The target is a phytochrome chromophore attachment site domain-containing protein from Crocosphaera, possibly just one domain of it. The site is mostly loops, with a short stretch of helix and a bit of strand, and the binder is an antibody Fv.

Target sequence: MGRFAELIQQNNNSKKLMQFAIKELQQVLKVDRVAIYRFASDWSGKFIIESVAANWPKLVGTELSQVKDSAIQETQGGRYLRRESLQVNDIYQTQENDLPLSLLEQSQTKAYLLVPIFNGEKLWGLLGIFQNDRPRQW

Starting heavy and light chains: VH: QVQLQQSGDDLVKPGASVKLSCKASGYTFTIHQMDWIKQRPGQGLEWIGRINPVNGAAYYNEIFKGKATLTVDISSSTAYIQLSSLSSEDSAVYFCAREDRKIDDLAYWGQGTSVTVSS VL: DIQMTQSPASLSASVGETVTITCRTSGDIENYLAWYQQKQGKSPQLLVYNANKLVDGVPSRFSGSGSVTQYTLKISSLQPEDFGNYYCQHQSSNATTFGGGTKVEIK

This is the structural model for those sequences.
Amino acid sequence: MGRFAELIQQNNNSKKLMQFAIKELQQVLKVDRVAIYRFASDWSGKFIIESVAANWPKLVGTELSQVKDSAIQETQGGRYLRRESLQVNDIYQTQENDLPLSLLEQSQTKAYLLVPIFNGEKLWGLLGIFQNDRPRQW
Amino acid sequence: QVQLQQSGDDLVKPGASVKLSCKASGYTFTIHQMDWIKQRPGQGLEWIGRINPVNGAAYYNEIFKGKATLTVDISSSTAYIQLSSLSSEDSAVYFCAREDRKIDDLAYWGQGTSVTVSS
Amino acid sequence: DIQMTQSPASLSASVGETVTITCRTSGDIENYLAWYQQKQGKSPQLLVYNANKLVDGVPSRFSGSGSVTQYTLKISSLQPEDFGNYYCQHQSSNATTFGGGTKVEIK
């Protein structure tokens, strides 16, 4: 996890390298989706790159890619400014959802992990790792 | 209320095909996968496959590949199973079933459709 | 793939007796195991999920237990409406497996 986040940081300006990295991570972790989430200046965000198994809904290239009214936007970067990650083993058994429940349900997500991506000292975005078929221990 | 209403029973000839339906109501059709289960008379439950209505992608039990084809029609909130090259072994009750997102297991079942293959 | 062995295949019991049904799995399924009841001519009904959690409305005489590779459904104080078939079930990302079933008959 930490090593892959570092790889993404080194290659954050190359879409082709980021796509390759998240595809490899998806295969290694055997998860349903790996995606890169880019913060806007108002702390809303957009999924800009993803690797997702064919049987699950896409985020990138759909209306689901743009995320607003998240807990991250309300806290203006929240825990991720402190370089903390969020592990959600079951979206229905947690008090700490940082993504909107409607997005999680429409993407058919049941568990997820969010890891901050920094460009130097500046929080650039998140690496998102998602499981859809069942809850998961991260 | 979640309801899965299956099509009426069929009597079919060997070698033919049949298409069974499962009309869903009471929920957003595209956010839940749909399973199909076969039960021969006096036999246990046998999983056929699962389809995701959002994009039509399906997984099949290996023994049903080539026998069963799962499809959906999003506009009518209906799932279908087509059974091909029917033989007496295909005479069974066919169920559709849907998981509950919090439970994860098959909480909602259709009433079943009986298919009888007769020579 | 996970293989499921359910036992016994059938049993006979009287009203008021306690019975147990066992499901063994070929690998650790992390308590992702369900139990279903099916009465003659009806659709299966989910009784227990996550090995030991009762679905709302299921009588408390039903209980599930077990872990890792061995799971048990217990029916305490059998009632006339409890006779029928019982199935365990596990699902993974791309497959679902039912146990072979247990027929519970009146003695």
């Amino acid at each position: 996890m930490g090593r892959f986040a570092e790889l993404i940081q080194q290659n954050n300006n190359s879409k082709k390298l980021m796509q390759f990295a998240i595809k490899e991570l998806q295969q290694v972790l055997k998860v349903d989706r790996v995606a890169i989430y880019r913060f806007a200046s108002d702390w809303s965000g957009k999924f800009i790159i993803e690797s997702v198994a064919a049987n699950w809904p896409k985020l990138v290239g759909t209306e689901l890619s743009q995320v607003k009214d998240s807990a991250i936007q309300e806290t203006q970067g929240g825990r991720y400014l402190r370089r903390e990650s969020l592990q959600v083993n079951d979206i229905y058994q947690t008090q700490e959802n940082d993504l909107p429940l409607s997005l999680l349900e429409q993407s058919q997500t049941k568990a997820y992990l969010l890891v901050p991506i920094f460009n130097g000292e500046k929080l650039w975005g998140l690496l998102g790792i998602f499981q859809n078929d069942r809850p998961r221990q991260w | 209320q979640v309801q899965l209403q299956q099509s009426g029973d069929d009597l079919v000839k060997p070698g033919a095909s049949v298409k069974l339906s499962c009309k869903a109501s009471g929920y957003t059709f595209t956010i839940h996968q749909m399973d199909w289960i076969k039960q021969r008379p006096g036999q246990g439950l046998e999983w056929i496959g699962r389809i995701n209505p959002v994009n039509g992608a399906a997984y099949y039990n290996e023994i049903f590949k080539g026998k069963a084809t799962l499809t959906v029609d999003i506009s009518s909130s209906t799932a279908y199973i087509q059974l091909s090259s029917l033989s007496s072994e295909d005479s069974a009750v066919y169920f559709c079933a849907r998981e509950d997102r919090k439970i994860d297991d098959l909480a909602y079942w259709g009433q079943g459709t009986s298919v009888t293959v007769s020579s | 793939d996970i293989q499921m062995t359910q036992s016994p295949a059938s049993l006979s019991a009287s009203v008021g007796e306690t019975v147990t049904i066992t499901c063994r799995t070929s690998g650790d399924i992390e308590n992702y195991l369900a139990w279903y009841q099916q009465k003659q001519g009806k659709s299966p009904q989910l009784l227990v999920y996550n090995a030991n959690k009762l679905v709302d409305g299921v009588p408390s005489r039903f209980s599930g237990s077990g872990s890792v590779t061995q799971y048990t459904l217990k029916i305490s104080s059998l009632q006339p409406e409890d006779f029928g078939n019982y199935y365990c079930q596990h699902q993974s990302s791309n497959a679902t497996t039912f146990g072979g079933g247990t027929k519970v008959e009146i003695k």

Numbering runs sequentially along each chain rather than following an antibody scheme. Every structure and outcome here is computed, and none has been confirmed by experiment.

At the start, CDR-H2 lies along target Ala54 to Pro57, CDR-H3 meets target Tyr92, Thr109 and Lys110, and the light chain touches target Asp133 and Arg134. Each round tests a substitution against the incumbent, the best design so far.

## Round 1: heavy-chain Arg101

Is heavy-chain Arg101 to Phe enhancing, neutral or detrimental? Severely detrimental, by prediction. This CDR-H3 arginine lies against target Tyr92 and hydrogen-bonds to both it and the backbone of target Thr109. Phenylalanine's ring can make neither bond, which may be why the variant has no reliable pose.

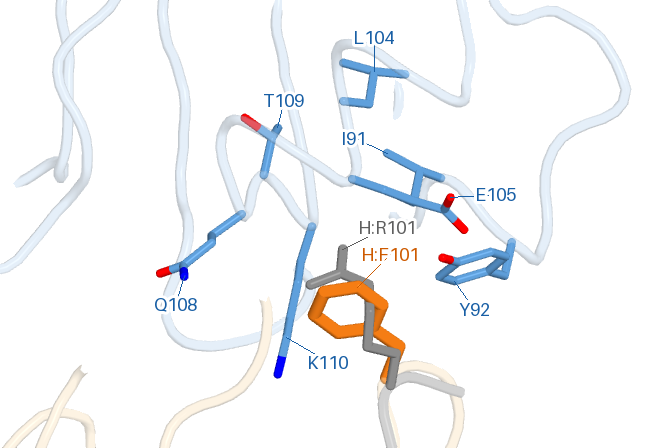
Heavy-chain Arg101 to Phe near target Tyr92 and Thr109, with the old side chain gray, the new one orange and target residues blue. Here and below, any dashes link polar atoms that lie close in one sampled model; the text goes by what most predictions agree on, which may be fewer bonds.

## Round 2: heavy-chain Asn52

Tighter or looser binding after heavy-chain Asn52 to His? Much looser, the model predicts. This CDR-H2 asparagine bridges target Gln108 and the backbone of target Asn55 with hydrogen bonds. Histidine leaves the placement uncertain, perhaps because its ring is too bulky for that bridge.

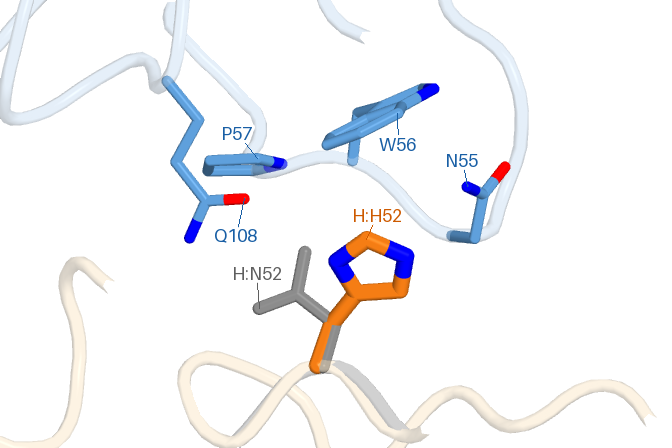
Heavy-chain Asn52 to His, laid onto the earlier design's pose, near target Asn55 and Gln108.

## Round 3: heavy-chain Ile31

Heavy-chain Ile31 to Phe: good idea or bad for binding? Predicted binding drops. In CDR-H1, isoleucine only grazes target Glu105, Gln106 and Gln108. Phenylalanine settles against Gln106, but heavy-chain Arg101 loses its bond to the target Thr109 backbone, apparently a poor trade.

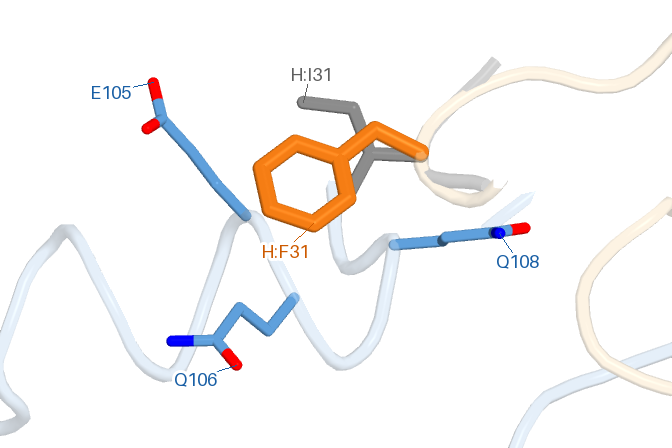
Heavy-chain Ile31 to Phe beside target Glu105, Gln106 and Gln108.

## Round 4: heavy-chain Val54

How does binding shift, if at all, with heavy-chain Val54 to Phe? It is predicted to shift downward. Valine gives CDR-H2 a compact nonpolar contact with target Pro57. The larger ring may fit less comfortably, though there is no dependable pose to inspect.

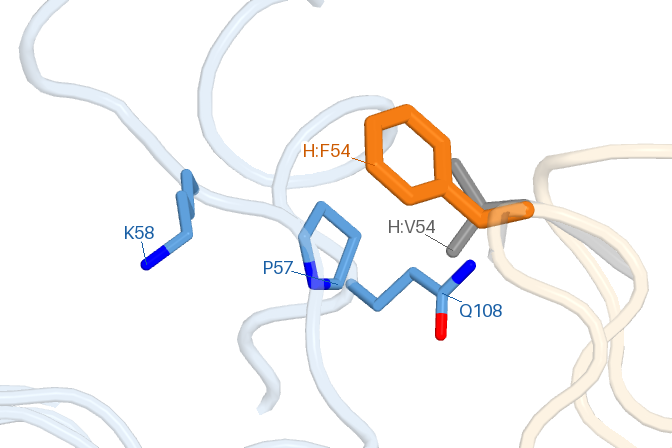
Heavy-chain Val54 to Phe near target Pro57, Lys58 and Gln108.

## Round 5: heavy-chain Ala57

Is heavy-chain Ala57 to Tyr affinity-enhancing, affinity-reducing or neutral? Affinity-enhancing, as modelled. This CDR-H2 alanine touches only target Asn55, while tyrosine covers target Ala54 too, probably filling unused space. Heavy-chain Asn55 also gains a hydrogen bond to the target Trp56 backbone, and heavy-chain Arg101 now rests against target Gln108. This variant becomes the incumbent.

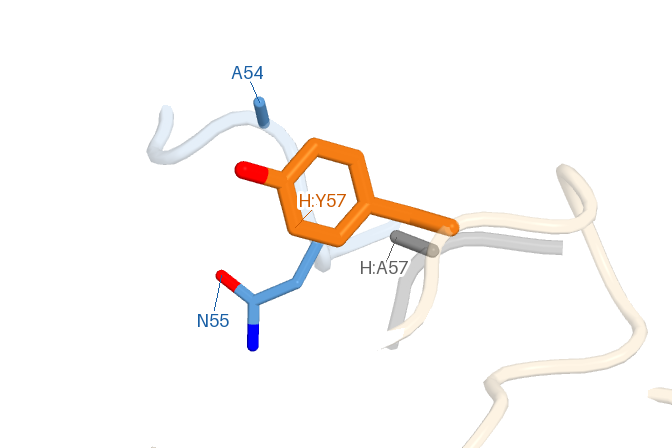
Heavy-chain Ala57 to Tyr beside target Ala54 and Asn55.

## Round 6: heavy-chain Arg101

Heavy-chain Arg101 to Gln would impair recognition: true? True, and badly so in the prediction. Arginine here contacts target Tyr92, Gln108 and Lys110 while keeping both its hydrogen bonds. Glutamine is polar but shorter and uncharged, and no convincing pose emerges, so polarity alone seems insufficient.

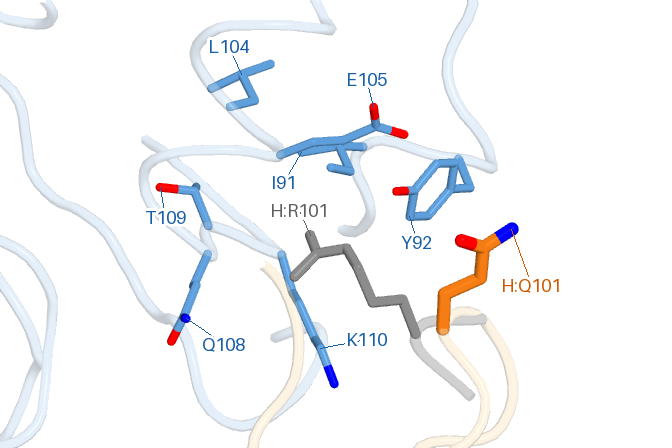
Heavy-chain Arg101 to Gln near target Tyr92, Gln108, Thr109 and Lys110.

## Round 7: heavy-chain Asn52

Does heavy-chain Asn52 to Gln help, hurt or do nothing? It hurts computed binding sharply. Glutamine keeps the amide that links target Asn55 and Gln108, but carries it one carbon farther out, and the complex cannot be placed with confidence. As with histidine, extra size looks like the problem.

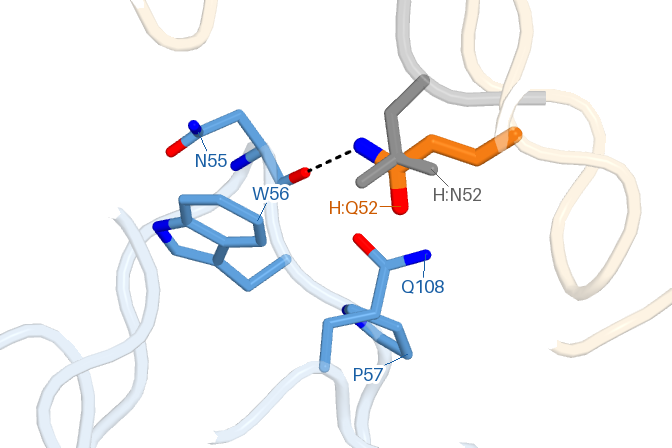
Heavy-chain Asn52 to Gln near target Asn55, Trp56 and Gln108.

## Round 8: light-chain Gln91

Tighter or looser after light-chain Gln91 to Lys? Tighter, by prediction. Both residues hydrogen-bond to target Arg134 through the CDR-L3 backbone. Lysine also brings a positive charge near target Lys110, which would normally repel, so the contacts do not explain the gain. Lys91 joins heavy-chain Tyr57 in the incumbent.

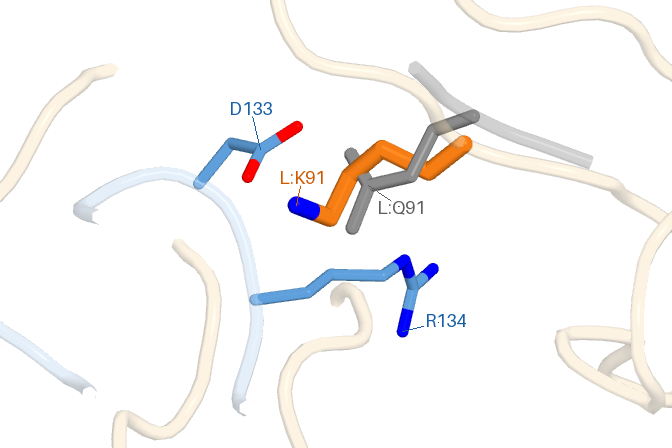
Light-chain Gln91 to Lys beside target Asp133 and Arg134.

## Round 9: heavy-chain Arg101

Is heavy-chain Arg101 to Gln a good idea on this incumbent? No, expected affinity falls. Glutamine keeps the packing and hydrogen bond with target Tyr92 and adds a bond to target Glu105, while light-chain Lys91 no longer sits near target Lys110. But arginine's Lys110 contact and its bond to the target Thr109 backbone are gone. As in round 3, losing that bond accompanies a decline, suggesting it matters.

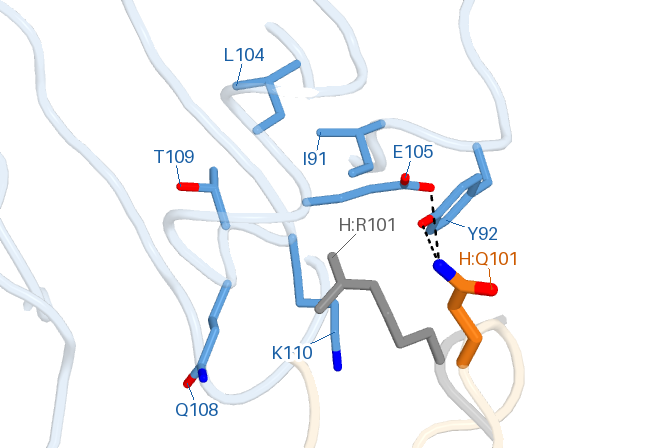
Heavy-chain Arg101 to Gln near target Tyr92, Glu105 and Thr109.

## Round 10: light-chain Tyr32

Which way does binding move with light-chain Tyr32 to Asn? Steeply downward, in the model. This CDR-L1 tyrosine lies against target Arg134 and hydrogen-bonds to the backbone of target Pro135. Asparagine merely brushes Arg134. Aromatic rings make good partners for arginine, and a short amide probably lacks the surface and reach.

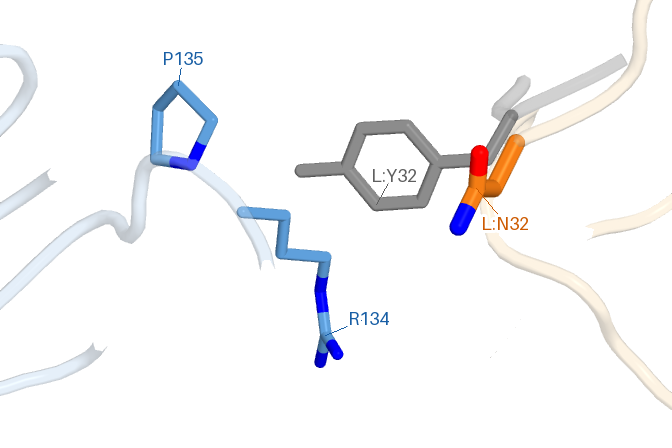
Light-chain Tyr32 to Asn beside target Arg134 and Pro135.

## Round 11: heavy-chain Tyr57

Does heavy-chain Tyr57 to Asn raise affinity, reduce it or leave it alone? It greatly reduces predicted affinity. Asparagine forms a hydrogen bond to the target Ala54 backbone but gives up the ring's packing on target Ala54 and Asn55. Together with round 5, this suggests the position rewards broad coverage.

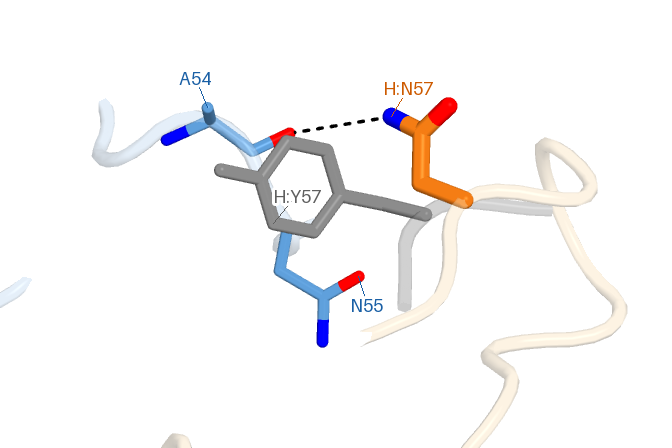
Heavy-chain Tyr57 to Asn beside target Ala54 and Asn55.

## Round 12: heavy-chain Val54

Would heavy-chain Val54 to Phe impair recognition in the current incumbent? Yes, predicted recognition suffers. Phenylalanine keeps valine's contact with target Pro57 and reaches target Leu64, while heavy-chain Ile31 gains contact with target Gln106. These additions do not explain the decline, but the result agrees with round 4.

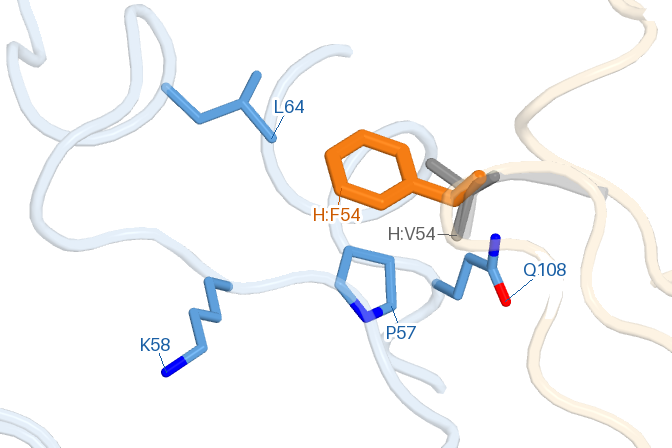
Heavy-chain Val54 to Phe near target Pro57 and Leu64.

## Round 13: heavy-chain Asp104

Is heavy-chain Asp104 to Asn beneficial, neutral or harmful? Beneficial, by computation. The CDR-H3 aspartate packs against target Lys110 and forms a salt bridge with it. Asparagine swaps the bridge for a hydrogen bond and also contacts target Pro135. Heavy-chain Glu99 already pairs with Lys110, so a neutral amide may be cheaper to bury than a second acid. Asn104 is carried forward.

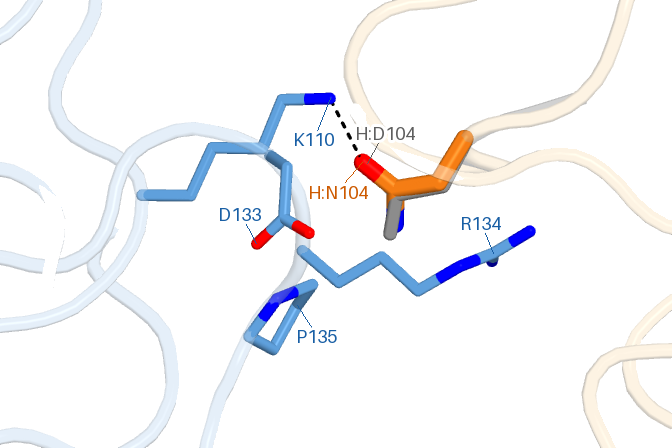
Heavy-chain Asp104 to Asn near target Lys110, Arg134 and Pro135.

## Round 14: heavy-chain Asn52

Does heavy-chain Asn52 to Ala tighten or loosen binding? It loosens modelled binding. Alanine touches target Asn55 but forfeits the bonds to its backbone and to target Gln108, and heavy-chain Asn55 loses its bond to target Trp56. New hydrogen bonds, from heavy-chain Gln33 to target Asn55, light-chain Tyr32 to target Pro135 and light-chain Ser93 to target Asp133, evidently fail to compensate. A smaller residue seems to fit, but without doing asparagine's job.

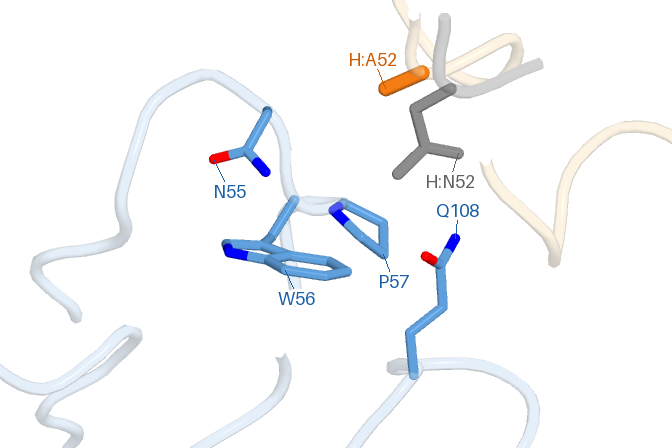
Heavy-chain Asn52 to Ala near target Asn55, Trp56 and Gln108.

## Round 15: heavy-chain Thr30

Heavy-chain Thr30 to Arg: good idea or bad? Neither, really, as predicted binding holds about steady. Threonine's CDR-H1 backbone hydrogen-bonds to target Gln108, which arginine hardly reaches. Heavy-chain Asn55 loses its bond to target Trp56, while light-chain Lys91 no longer sits near the like charge of target Arg134. These changes may offset each other, and the incumbent stays.

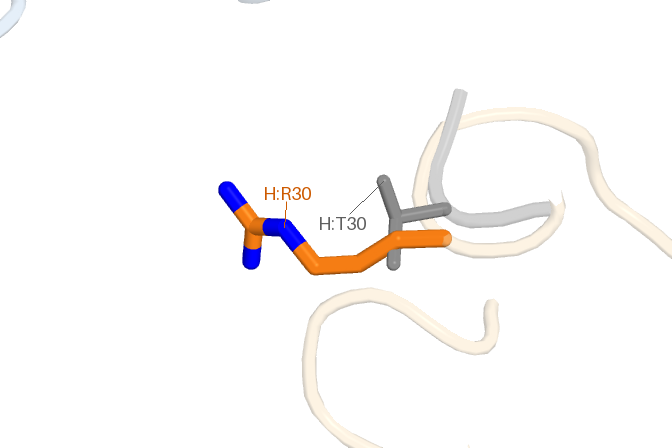
Close-up of heavy-chain Thr30 to Arg, with no target residue near enough to be drawn.

## What the target wants

The best design combines heavy-chain Ala57 to Tyr, heavy-chain Asp104 to Asn and light-chain Gln91 to Lys. It is predicted to bind far better than the start, with a confidently modelled interface.

Final sequences: VH: QVQLQQSGDDLVKPGASVKLSCKASGYTFTIHQMDWIKQRPGQGLEWIGRINPVNGYAYYNEIFKGKATLTVDISSSTAYIQLSSLSSEDSAVYFCAREDRKINDLAYWGQGTSVTVSS VL: DIQMTQSPASLSASVGETVTITCRTSGDIENYLAWYQQKQGKSPQLLVYNANKLVDGVPSRFSGSGSVTQYTLKISSLQPEDFGNYYCQHKSSNATTFGGGTKVEIK

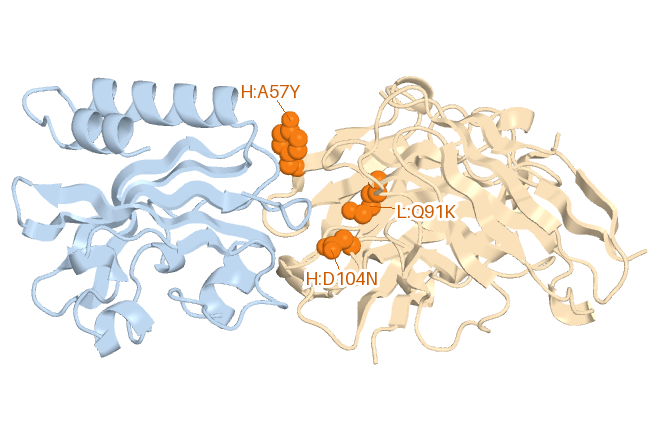
The whole final complex, with the target pale blue, the binder pale orange and the substituted side chains as orange spheres.

The predictions favor two polar anchors on the heavy chain: a long arginine at 101 spanning target Tyr92 and Thr109, and a compact asparagine at 52 bridging target Asn55 and Gln108. They also favor tyrosine rings at heavy-chain 57, over target Ala54 and Asn55, and at light-chain 32, against target Arg134.

Around target Lys110, they prefer a neutral amide at heavy-chain 104 alongside the salt bridge from heavy-chain Glu99. Lysine is favored at light-chain 91, for unclear reasons, and heavy-chain 30 tolerates arginine without benefit.

They argue against replacing either anchor, shrinking either tyrosine to asparagine, or putting phenylalanine at heavy-chain 31 or 54, where the smaller isoleucine and valine fare better.